# Editing a minibinder against a leucine-rich repeat domain-containing protein

The target is a leucine-rich repeat domain-containing protein: MKKEGYLIDSKVVVGISEFRDFCDYGKIDGIIYLNFDGWGLESIPQEVFELKNLKSLSLEFNQITEIPKDISNLTSLKYLDVDYNQLTVLPEIIGEMRLLKSLGIMYNNISSLPISIKNLKNLKHIYLRGTKITQAPEFLKDWALDELTKTISPHIKKD

The starting binder is: KFYVVVTEYEEYSEELGKDLVPFRVKIYHNGETYRKSVASSDEDIARELKEEVIKQTIEEINQ

All structures and binding effects described here are computed predictions, and none has been measured.

## Lysine 26 to arginine, arginine 35 to glutamate

This design scores far below the starting binder, which remains the reference, the design on which new edits are made. The binder's Lys26 and Arg35 form salt bridges with an acidic target patch comprising Asp37, Glu60, Asp81 and Asp83. The edited binder has no reliable placement. Glutamate would plausibly be repelled here, though either edit could be responsible.

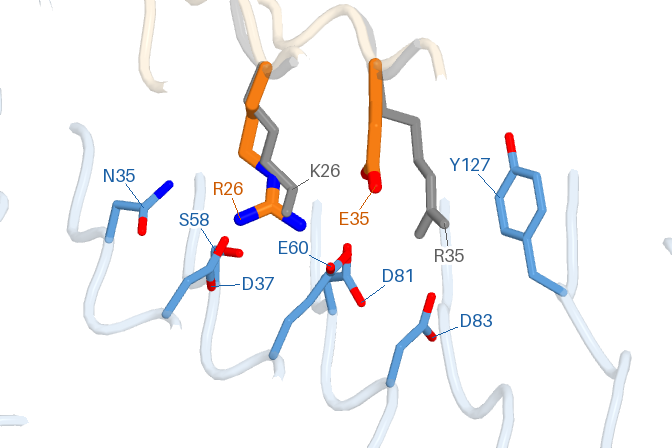
Arg26 and Glu35 on the reference pose near target Glu60 and Asp81, with old side chains gray, new ones orange and target residues blue. These views use one predicted model apiece and draw its polar contacts as dashes; the text counts only contacts that most of the models share.

## Tyrosine 3 to phenylalanine, glutamate 10 to leucine

These edits are predicted to be tolerated, without displacing the reference. On the binder's first strand, losing the Tyr3 hydroxyl removes a hydrogen bond to target Asp9. Phenylalanine still meets target Val12 and adds Ile8, perhaps compensating. Neither side chain at position 10 makes lasting contact.

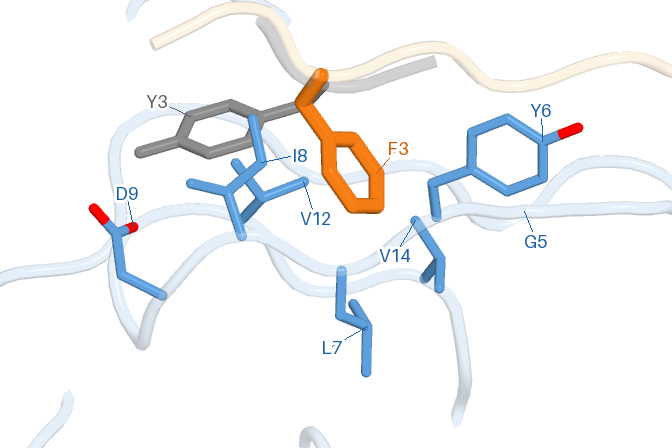
Binder Phe3 replaces tyrosine beside target Ile8, Asp9 and Val12.

## Asparagine 30 to isoleucine, glycine 31 to leucine

A large predicted loss follows. In this binder loop, Asn30 grazes target Tyr33 and the Gly31 backbone hydrogen-bonds to it. Asparagine and glycine suit tight turns, so bulky replacements may distort the loop, which could explain why no convincing complex emerges.

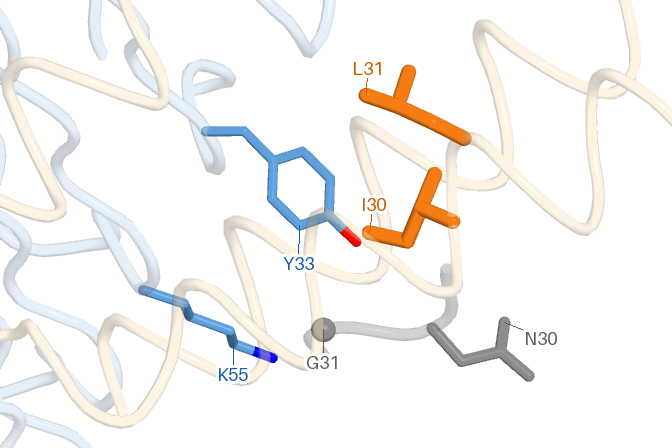
Ile30 and Leu31 overlaid on the reference near target Tyr33 and Lys55.

## Glutamate 8 to aspartate, glutamate 10 to isoleucine

The design scores about level with the reference and is set aside. Binder Glu8 lies against target Lys2, their backbones hydrogen-bonded. Aspartate holds no stable contact, apparently at little cost, and position 10 stays unengaged.

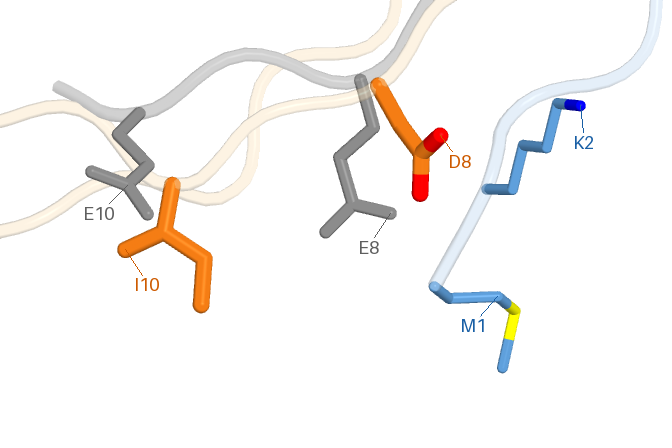
The new Asp8 and Ile10, shown with target Met1 and Lys2.

## Tyrosine 9 to methionine, tyrosine 28 to arginine

This pair is far inferior by the score. Binder Tyr9 rests against target Phe61 and Tyr84, while Tyr28, on the binder's second strand, meets target Tyr33 and Ser56 and hydrogen-bonds to Asn35. The edited binder cannot be placed with confidence. Trading flat rings for flexible chains may sacrifice packing at either site.

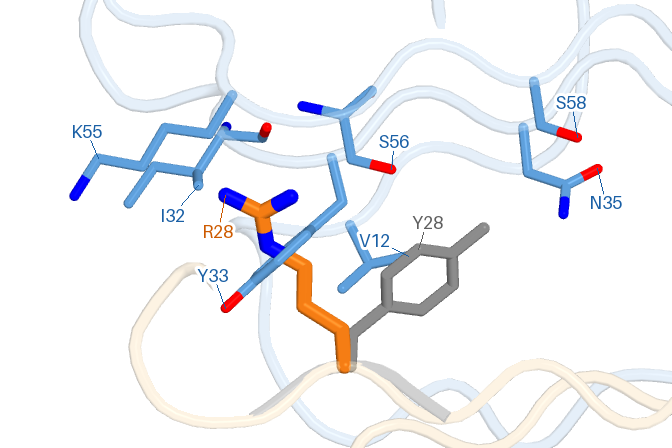
Arg28 overlaid on the reference near target Tyr33, Asn35 and Ser56.

## Histidine 29 to leucine, glutamate 32 to phenylalanine

The edits are predicted to be severely damaging. Binder His29 only brushes target Tyr33, but Glu32, on the binder's third strand, forms salt bridges with target Lys78 and Lys101 and a hydrogen bond with Tyr79. Phenylalanine offers neither interaction, a likely reason the design finds no dependable pose.

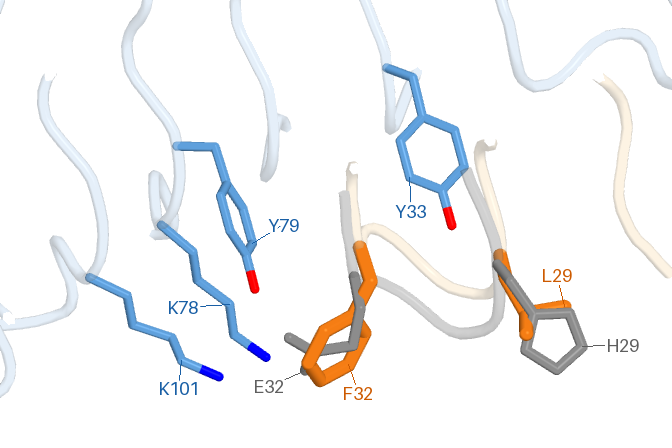
Leu29 and Phe32 on the reference pose near target Tyr33, Lys78 and Lys101.

## Phenylalanine 2 to tryptophan, glutamate 32 to tryptophan

Predicted affinity is much lower, and the bound arrangement is uncertain. Binder Phe2 sits in a loop and has no regular target partner, so suspicion falls on again removing the negative charge facing target Lys78 and Lys101.

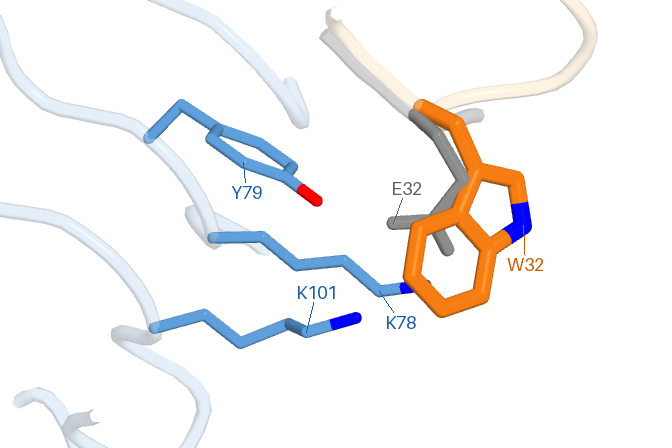
Trp32 overlaid on the reference beside target Lys78, Tyr79 and Lys101.

## Glutamate 11 to arginine, histidine 29 to phenylalanine

Predicted affinity is essentially unchanged, and the reference stands. Binder position 11 trades a glancing contact with target Tyr84 for one with Tyr107, while Phe29 skims target Tyr33 as histidine does. Both positions seem peripheral, which may be why even a charge reversal matters little.

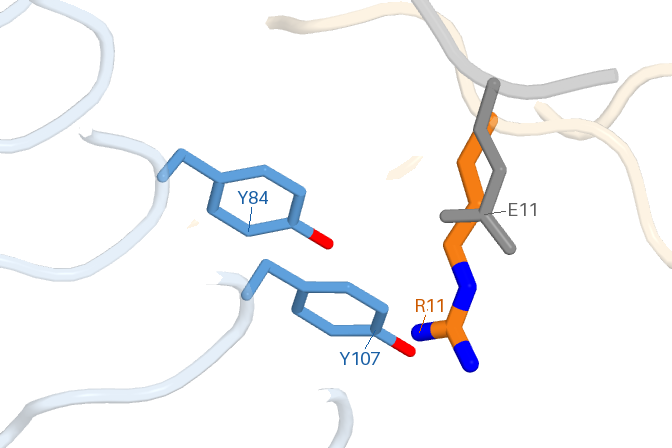
Binder Arg11 replaces glutamate near target Tyr84 and Tyr107.

## Lysine 26 to arginine, glutamate 51 to alanine

This design scores far below the reference and lacks a trustworthy pose. Glu51, in the binder's helix, has no persistent target partner, whereas binder Lys26 reaches target Asp37, Ser58, Glu60 and Asp81. Arginine keeps the charge, but its broader tip may fit poorly. An effect of the helix edit cannot be excluded.

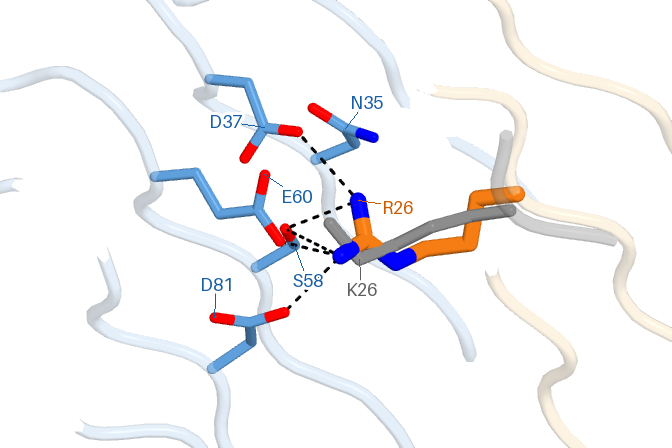
Binder Arg26 replaces lysine near target Asp37, Ser58, Glu60 and Asp81.

## Arginine 24 to lysine, lysine 26 to methionine

The predicted loss is large, with no settled binding mode. Arg24, on the binder's second strand, forms salt bridges with target Glu60 and Asp83, which a shorter lysine may struggle to span. Methionine at 26 resembles lysine in shape but offers the target's acids no charge. Either change could account for the result.

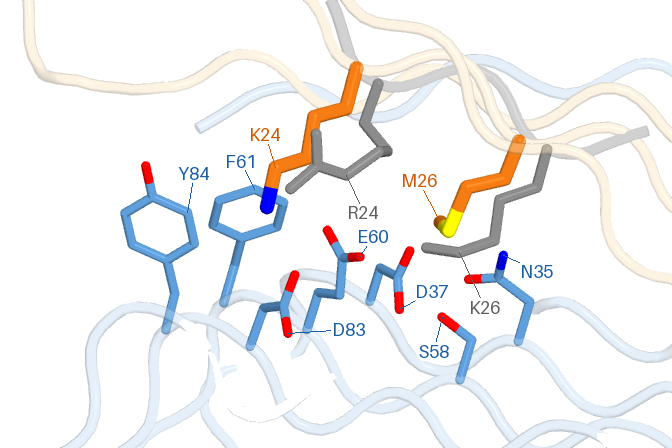
Lys24 and Met26 on the reference pose near target Asp37, Glu60 and Asp83.

## Tyrosine 3 to phenylalanine, threonine 7 to valine

By the score this design is far inferior, and its placement is doubtful. Thr7, on the binder's first strand, makes only faint contact with target Lys2, Lys3, Asp37 and Phe61, and Phe3 is tolerated alongside Leu10. Each edit removes a hydroxyl, but the contacts do not explain so large a drop.

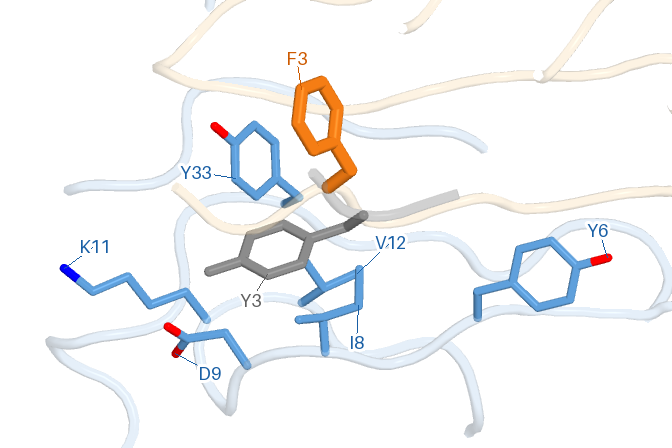
Phe3 overlaid on the reference near target Ile8, Asp9 and Val12.

## Threonine 7 to phenylalanine, threonine 33 to alanine

This design scores above the reference and replaces it, so both edits carry forward. Where threonine hardly reaches the target, binder Phe7 nestles against target Met1, Lys3, Asp37, Gly38 and Phe61. Binder Ala33 keeps threonine's contact with target Tyr79 but gives up a hydrogen bond to Ser56, and binder Lys26 loses its packing against target Ser58. The ring filling unused space is the likeliest source of the gain, although neither edit is tested alone.

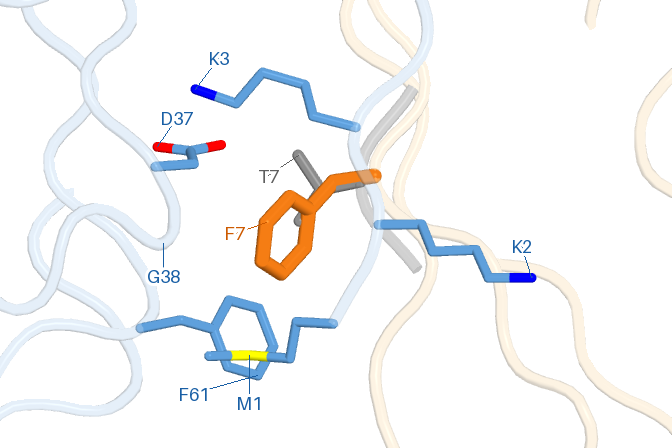
Binder Phe7 replaces threonine among target Met1, Lys3, Asp37, Gly38 and Phe61.

## Tyrosine 3 to phenylalanine, histidine 29 to serine

Against the new reference, predicted affinity is much lower. No clear complex forms in the model. Binder His29 only grazes target Tyr33, and Phe3 can lie against target Ile8 and Val12 in an earlier design, so the contacts offer no clear cause.

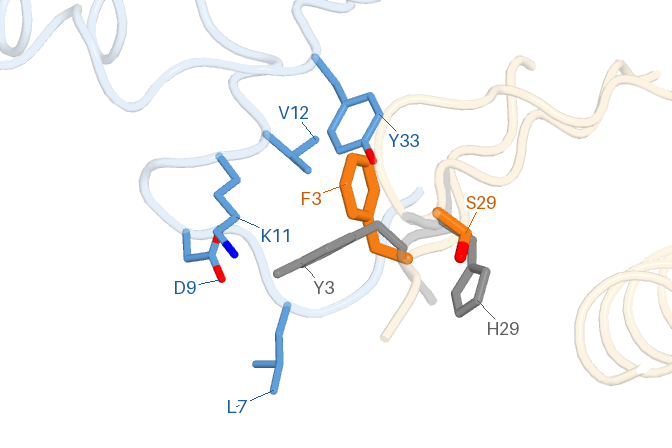
Phe3 and Ser29 on the reference pose near target Asp9, Val12 and Tyr33.

## Valine 5 to serine, glutamate 8 to proline

These edits are predicted to be highly damaging, leaving the pose unresolved. Binder Val5 leans on target Lys3, and binder Glu8 pairs its backbone with target Lys2. Serine offers less packing surface, while proline lacks an amide hydrogen and fits strands poorly. Either may upset the pairing of binder and target strands.

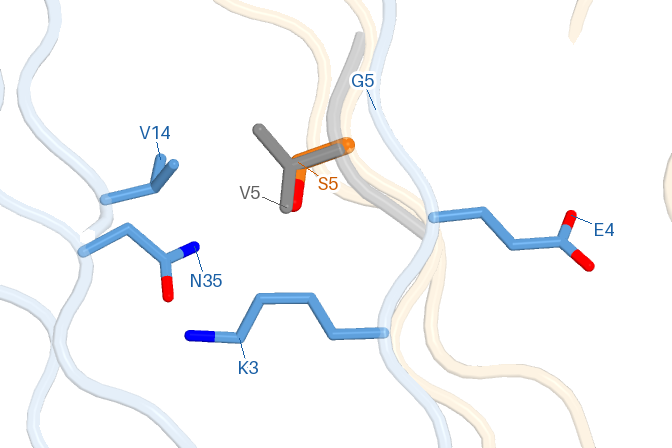
Ser5 overlaid on the reference near target Lys3, Glu4 and Gly5.

## Phenylalanine 7 to tyrosine, glutamate 32 to leucine

The design falls far below the reference in score and cannot be positioned reliably. An added hydroxyl may crowd the site that binder Phe7 fills beside target Gly38 and Phe61. However, leucine at 32 cannot form salt bridges with target Lys78 and Lys101, and that alone might suffice, so tyrosine's effect remains open.

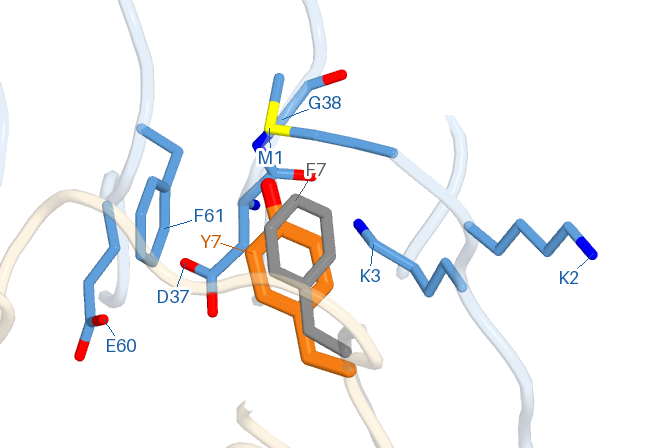
Tyr7 overlaid on the reference near target Lys3, Asp37, Gly38 and Phe61.

## Glutamate 10 to isoleucine, proline 22 to alanine

A large predicted gain makes this design the reference. Neither binder position holds a lasting target contact before or after, but the pose shifts and binder Arg35 now presses against its salt-bridge partner, target Asp81. The effect is presumably indirect: removing proline may regularize the second strand, and isoleucine suits the first. Ile10 brings no gain when paired with Asp8, which hints at Ala22 or the combination without settling the matter.

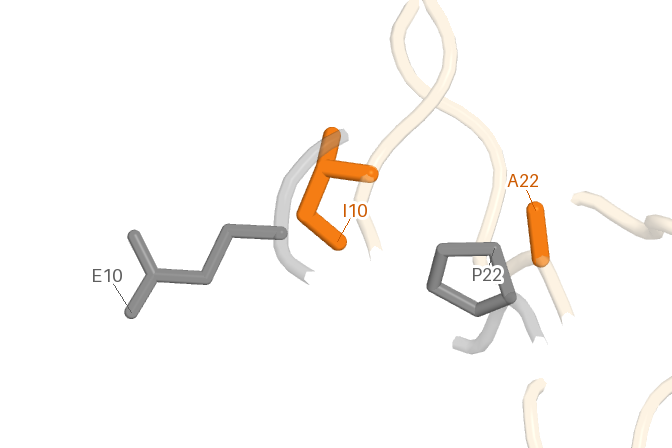
The binder's new Ala22 and Ile10, with no target residue near enough to draw.

## Tyrosine 3 to phenylalanine, lysine 26 to histidine

This pair is inferior by the score. Binder Phe3 meets target Ile8 and Val12, just as tyrosine does in the reference. His26 hydrogen-bonds to target Asn35 and Asp81, but lysine's salt bridges and its bond to Ser58 disappear. The pose moves, bringing binder Tyr28 against target Val12. A shorter, mostly neutral histidine probably serves the acidic patch less well.

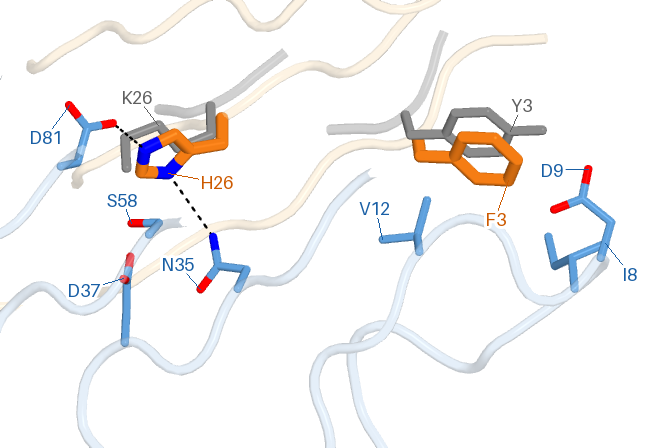
Binder His26 and Phe3 with target Asn35, Asp81, Ile8 and Val12.

## Histidine 29 to serine, asparagine 30 to aspartate

The edits are predicted to be tolerated, and the reference is unchanged. Both binder positions go from brushing target Tyr33 to making backbone hydrogen bonds with it, for no evident benefit. Aspartate, like asparagine, suits turns, and binder Gly31 is intact, which may preserve the loop.

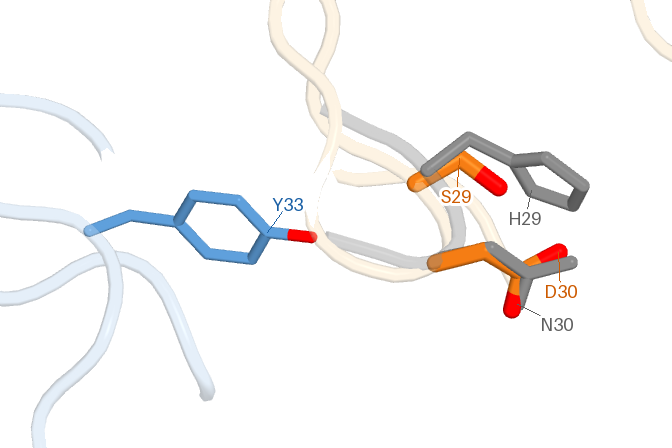
Binder Ser29 and Asp30 beside target Tyr33.

## Tyrosine 3 to phenylalanine, glutamate 8 to proline

A large predicted loss results. The binder relocates: position 3 leaves target Ile8 and Val12 for His125, Thr149 and Ile156, and position 8 leaves target Lys2 for Tyr33. Binder Tyr28 also parts from target Ser56. As in the other Pro8 design, broken strand pairing is a plausible cause.

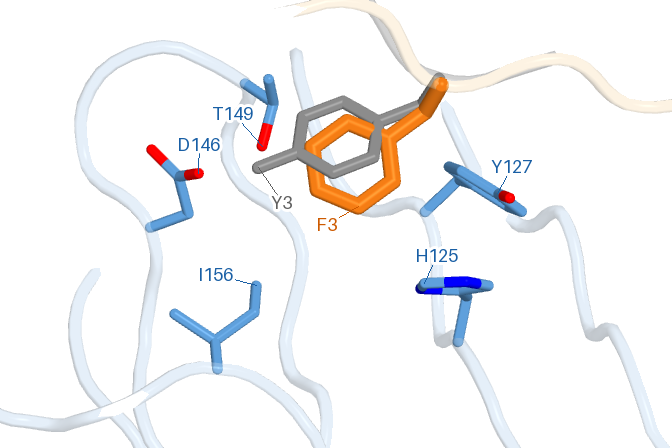
Phe3 near target His125, Thr149 and Ile156, with the old binder laid onto the new pose.

## The final design and what the target wants

The best design overall is: KFYVVVFEYIEYSEELGKDLVAFRVKIYHNGEAYRKSVASSDEDIARELKEEVIKQTIEEINQ

It scores far above the start and has a confidently predicted interface. It carries threonine 7 to phenylalanine, glutamate 10 to isoleucine, proline 22 to alanine and threonine 33 to alanine.

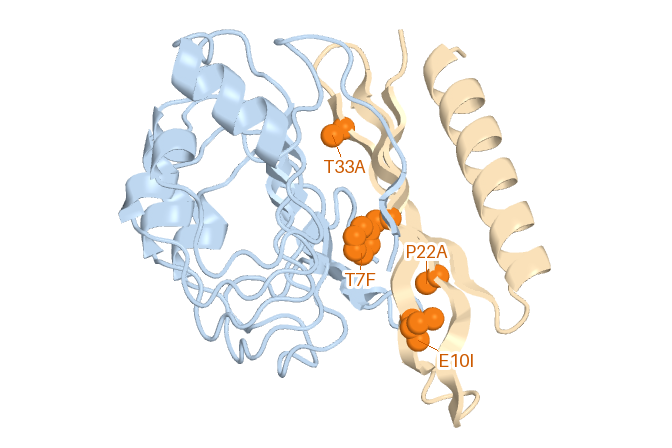
The final complex, with the target pale blue, the binder pale orange and side chains that differ from the start as orange spheres.

The predictions favor a first binder strand that pairs, through the backbone at positions 6 and 8, with target Glu4 and Lys2. Aromatic rings supply packing: binder Tyr3 against target Ile8 and Val12, Phe7 and Tyr9 against target Phe61, and Tyr28 against target Tyr33 and Ser56.

They also favor matched charges. Binder Arg24, Lys26 and Arg35 face the target's acidic patch, and every design replacing Lys26 scores lower. Binder Glu32 answers target Lys78 and Lys101. Away from the contacts, Ile10 with Ala22 is favored, while position 11 appears permissive.

The predictions argue against proline at 8, hydrophobic residues at 32 and bulky ones in the loop at 30 and 31. Phenylalanine at 3 never accompanies a gain. Because all edits come in pairs, each preference for a single position remains an inference.